Q: The target is a DUF86 domain-containing protein from a Planctomycetota bacterium: MNIEEIRVKIDHLCDNLEKLAVIPQGSLAEFSSDFMHVDSAIHRLQTGIQALIDVASYVAARRGLPMARTSKDILANLERAGLLPAGSTDRFAPMLAFRNRVVHLYDRVDPGIVYRILTEERGDLRNLLDELLRLLED

The starting binder is this nanobody, numbered sequentially: EVQLVESGGGLVQAGGSLRLSCAASGSISDALSVGWYRQAPGKQRVVVASIRARIVITYSNSVKGRFTISRDNAKNTVYLQMNSLKPEDTAVYYCWLWFFGVQKYWGQGTQVTVSS

Predicted complex (target, then binder):
């Protein structure tokens, strides 16, 4: 993946994070009341998490880290090398599990799980993006 | 290609405020990160505030709640509003821009001196 493709993924992740913030999410009932809330959240989370994985893979390759077989191993390699804070892999694991579920079970994801990711774990996307951007700047 | 000029520094009493400006000679709309660092005499430079990917705003612990970074893409300018200034804020303040895939651009700096 070249540098221009990674820039596009960063821009898409930012757009996704901005749009996730405006989806009605005051309660699970409000969130779930319209399929467009749920579908938008799933799409934005799925593609955002994938964009972060792609950026992380690019950073790992630029730093000469071992080839990883899984997305979790990409983060683990970065963490083991001291490039991500301790605990980063475990903190992001629920998002990786969510992304894998969405990819394999298309349209069968529990809205309650989506709501929890949207309201309680979205900040982990932003934090990991910040860490990866810091590594790309250097 | 892009030149950065900081302004707005000066001498101010503790508790006072200053607003720093960083004017770019070209468009900053595509800059993936912008920020401010400062360097006191004999010290290493430290980042005090940054905006990354337009949505990630970070401050050092020493300036949280007192400083606010902002950017105005239409004016190609980055700002640092500094309130409740303390003598330990005395330093040369530099802005920076980073365009993805290009090295960072740095300004020449503006002196901020906070008297007790």

A: All structures and binding effects here are predicted, not measured.

Q: Does V102R, in the binder's CDR3, strengthen its hold on the target?

A: Yes, predicted binding strengthens. Neither valine nor arginine makes steady contact with the target, so the contacts don't explain the gain. The variant becomes the template, the best design so far, on which further mutations are made.

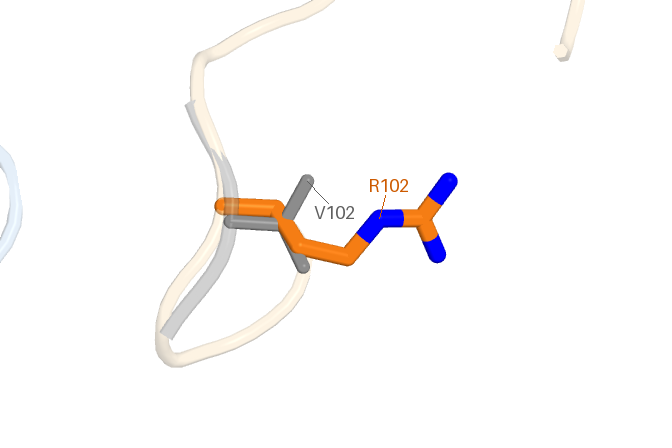
V102R, with no target residue close enough to draw; close-ups show old side chains in gray, new ones in orange and target residues in blue. In every panel, a dashed line is a polar contact in that particular model; the description keeps to bonds found in a majority of the models.

Q: Should G101D, next door, bind worse than the template?

A: Yes, it is predicted to bind worse. Glycine just grazes target I3, and aspartate finds no steady partner. The loop may need glycine's small size or backbone freedom.

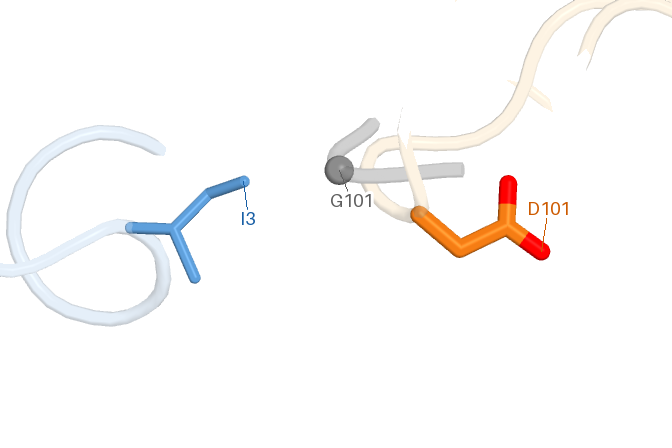
G101D with target I3.

Q: Is the V56E variant, in CDR2, a stronger binder?

A: No, it is predicted to be far weaker. Glutamate keeps valine's packing against target R126 and D130 and adds a salt bridge to R126. But binder L32, R52 and I55 lose contact with target R7, L133 and C14, respectively, while binder A53 gains target L129. An acid beside D130 may cost more than the bridge repays.

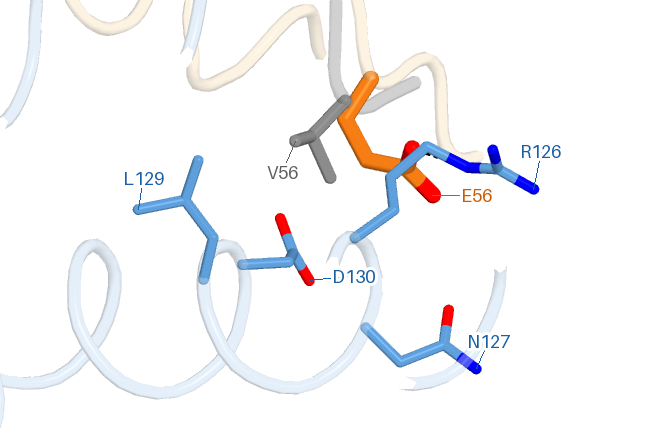
V56E with target R126, N127, L129 and D130.

Q: Does F100L, in CDR3, reduce affinity?

A: No, predicted affinity increases. Phenylalanine lies against target I3, I6, R7, I10 and L136, whereas leucine reaches only I3, I6 and R7. A smaller hydrophobic side chain may fit this patch more comfortably despite touching less of it. F100L joins V102R in the template.

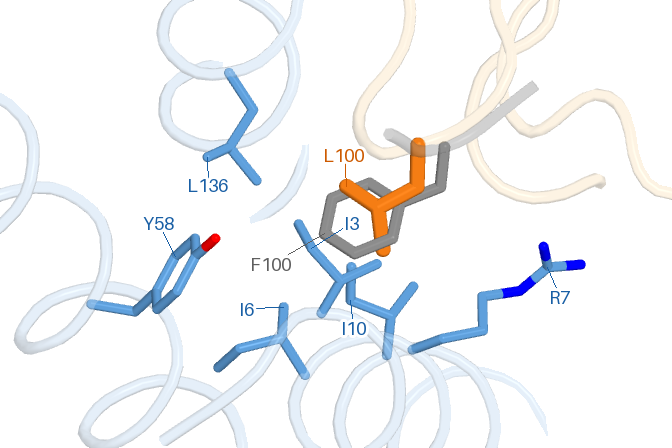
F100L with target I3, I6, R7, I10, Y58 and L136.

Q: Does D30E, in CDR1, tighten the binder's grip?

A: No, predicted binding stays roughly where it was. The backbone hydrogen bond to target R7 persists, and the longer glutamate adds a salt bridge to it. Water may compete too well for those charges to help. The template keeps D30.

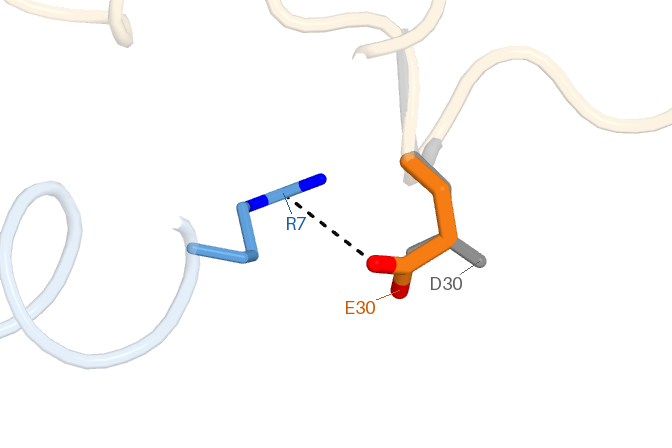
D30E with target R7.

Q: Should D30E+V56E bind worse than the template?

A: Yes, the prediction is worse. Binder E30 and E56 form salt bridges to target R7 and R126, respectively, but E56 sits near the like charge of target D130, and binder R52 stops packing against target E137. Since D30E alone changes little, V56E is the likely cause.

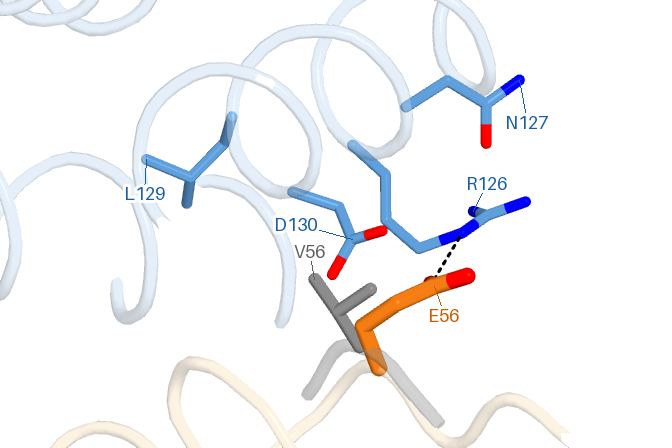
V56E with target R126, N127, L129 and D130.

Q: Is R54I, in CDR2, a stronger binder?

A: No, it is predicted to be weaker. Arginine forms a salt bridge with target E18, while isoleucine has no steady contact. Binder R52 also loses packing with target R134, though binder S33 gains some with target E137. Losing the charge pair probably explains the decline.

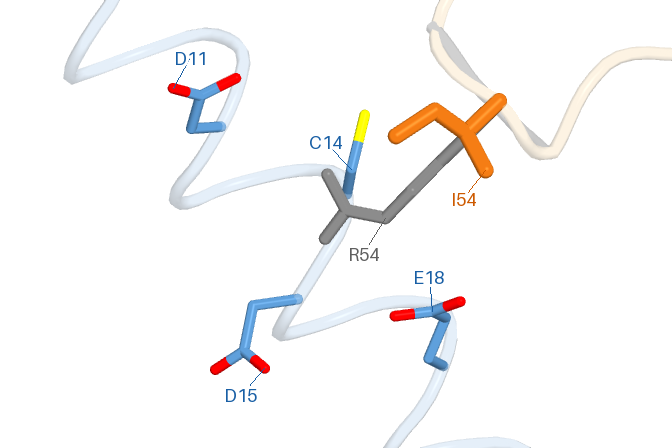
R54I with target D11, C14, D15 and E18.

Q: Does G101K, in CDR3, reduce affinity?

A: Yes, computed affinity decreases. Where glycine only brushes target I3, lysine rests against it and forms a salt bridge with target E4. However, binder L100 loses target I6, and binder R52 loses packing with target E137. Both charges fare worse here, again suggesting that the loop prefers glycine.

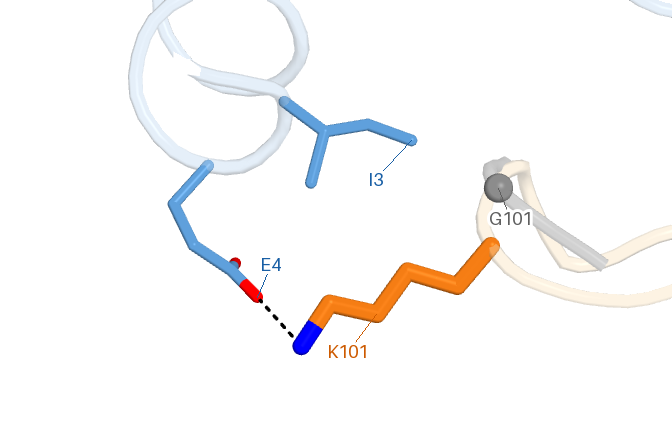
G101K with target I3 and E4.

Q: Does R54L+L100E, spanning CDR2 and CDR3, strengthen binding?

A: No, predicted binding is far weaker, and the variant cannot be placed reliably on the target, so its contacts are unknown. It removes the arginine that pairs with target E18 and puts a charge where leucine meets target I3, I6 and R7. Either could hurt.

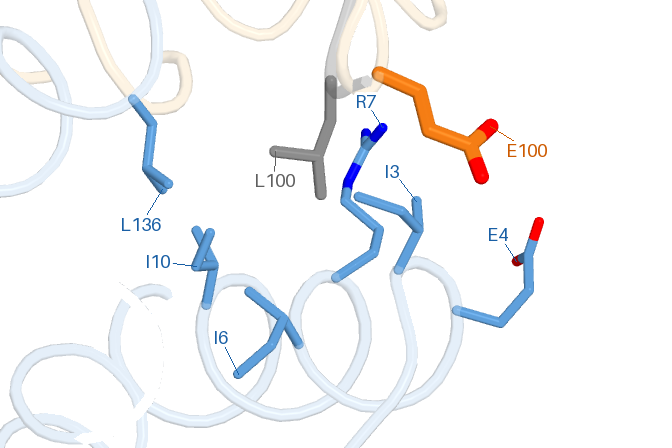
L100E, laid onto the template's pose, with target I3, E4, I6, R7, I10 and L136.

Q: Should T58K+Q103P, also in CDR2 and CDR3, bind worse?

A: No, it should bind about the same. Threonine scarcely reaches target D130 and R134, while lysine lies against D130 and forms a salt bridge. Binder position 103 has no steady contact either way. The bridge may add little, or proline may offset it. Neither mutation is kept.

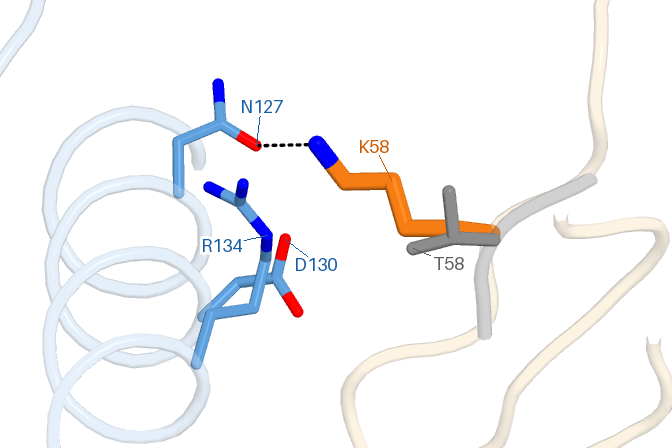
T58K with target N127, D130 and R134.

Q: Is W98R, in CDR3, a stronger binder?

A: No, it is predicted to be far weaker. Tryptophan covers target L136 and E137, and arginine keeps only E137. Binder L100 picks up L136, but in CDR1, D30 loses its backbone hydrogen bond to target R7, and L32 loses target R7 and I10. The broad ring probably helps seat both loops.

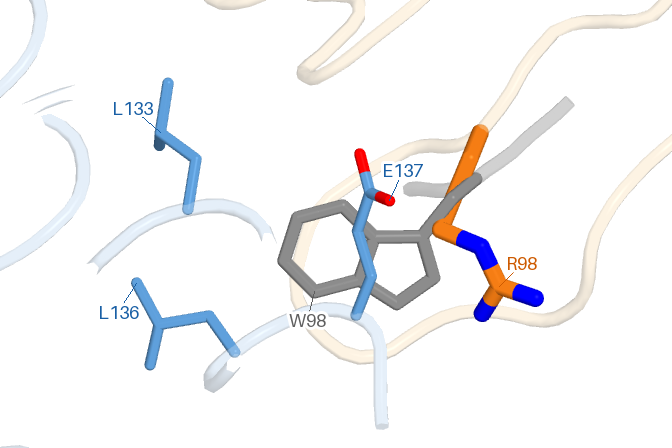
W98R with target L133, L136 and E137.

Q: Does L32F+G101K, in CDR1 and CDR3, reduce affinity?

A: Yes, predicted affinity falls sharply, and no trustworthy pose emerges. In the template, binder L32 nestles against target R7, I10 and L133, where phenylalanine may be too bulky. G101K is unfavorable by itself, so L32F cannot take all the blame.

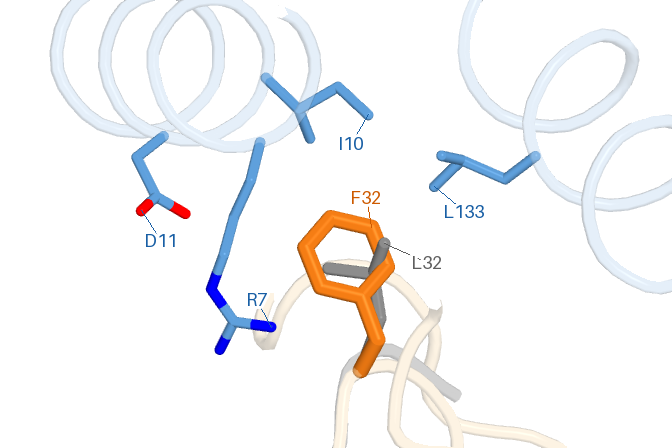
L32F with target R7, I10, D11 and L133.

Q: Does I55K+T58R, both in CDR2, strengthen the hold?

A: No, predicted binding weakens. Isoleucine packs against target C14, L17 and E18, while lysine keeps only E18, with a salt bridge. Binder R58 turns threonine's marginal contact into a bridge to target D130. Other contacts shift too, with binder R54 gaining target C14 and binder R52 losing packing with target E137. Giving up isoleucine's hydrophobic contacts is a plausible cost, though neither mutation is tested alone.

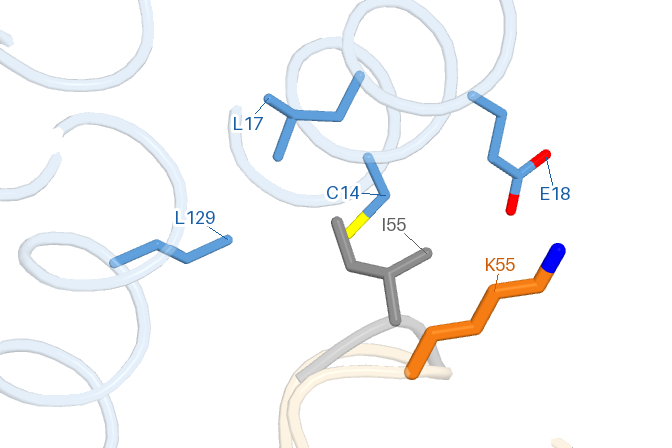
I55K with target C14, L17, E18 and L129.

Q: Should L100W+G101L, both in CDR3, bind worse?

A: Yes, it is expected to bind far worse. Tryptophan keeps leucine's contacts, adds target I10 and L136, and hydrogen-bonds to the backbone of target I3. Binder L101 presses on I3, which glycine merely skims. Despite the extra contacts, bulk at 100, loss of glycine at 101, or both may strain the loop.

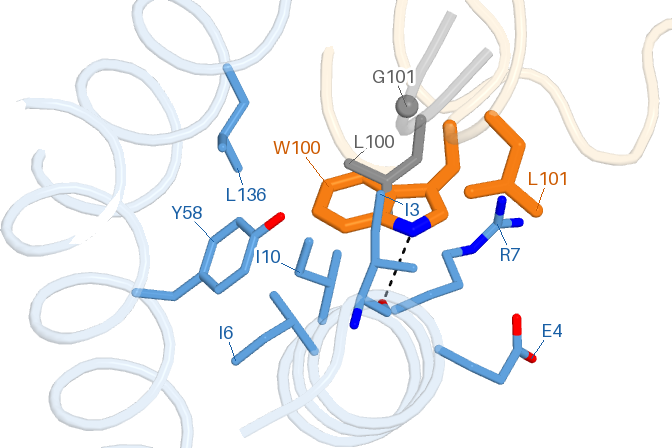
L100W+G101L with target I3, E4, I6, R7, I10, Y58 and L136.

Q: Is D30Q, in CDR1, a stronger binder?

A: No, it is predicted to be about equivalent, so D30 stays. Glutamine retains the backbone hydrogen bond to target R7 and adds another hydrogen bond to it. Aspartate, glutamate and glutamine fare alike, suggesting that their shared backbone contact matters more than the side chain.

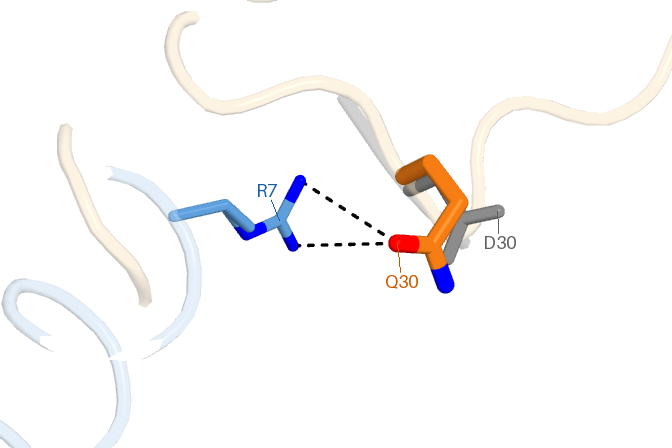
D30Q with target R7.

Q: Does V56I+T58N, both in CDR2, reduce affinity?

A: No, predicted affinity increases, and both mutations enter the template. Isoleucine keeps valine's contacts with target R126 and D130 and extends to target L129. Asparagine replaces threonine's faint contacts with a hydrogen bond to D130. Added hydrophobic packing and a neutral polar partner both seem to suit this spot, but their contributions cannot be separated.

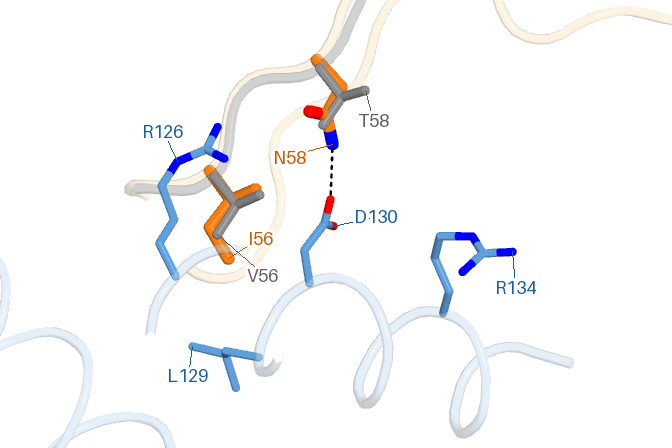
V56I+T58N with target R126, L129, D130 and R134.

Q: Which design is best overall?

A: V56I+T58N+F100L+V102R, which has a confidently modelled interface and is predicted to bind far better than the starting nanobody: EVQLVESGGGLVQAGGSLRLSCAASGSISDALSVGWYRQAPGKQRVVVASIRARIIINYSNSVKGRFTISRDNAKNTVYLQMNSLKPEDTAVYYCWLWFLGRQKYWGQGTQVTVSS

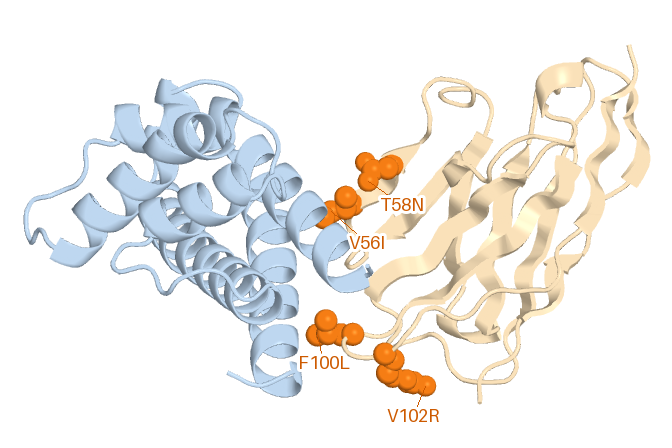
The whole final complex, with the target pale blue, the binder pale orange and side chains that differ from the start as orange spheres.

Q: What does this target want from a binder?

A: The predictions favor hydrophobic side chains fitted to its helices, with polar partners for its acids. In CDR3, that means leucine at 100 against target I3, I6 and R7, tryptophan at 98 over target L136 and E137, and glycine at 101. Arginine is favored over valine at 102, for unclear reasons. Binder L32 packs against target R7 and I10, while position 30 bonds to R7 through its backbone and accepts several polar side chains.

In CDR2, the favored design sets isoleucine at 55 against target C14, L17 and E18, isoleucine at 56 against target R126, L129 and D130, and asparagine at 58 beside D130. Binder R54 pairs with target E18. Binder R52 pairs with target D130 and E137, and binder S33 and K104 also engage E137, though these three positions are untested.

The predictions argue against charges at 56, 98 and 101, and against losing R54. Less certainly, since the evidence comes from paired mutations, they discourage charges at 55 and 100, phenylalanine at 32 and tryptophan at 100. An extra salt bridge or a larger contact area is not enough by itself to improve predicted binding.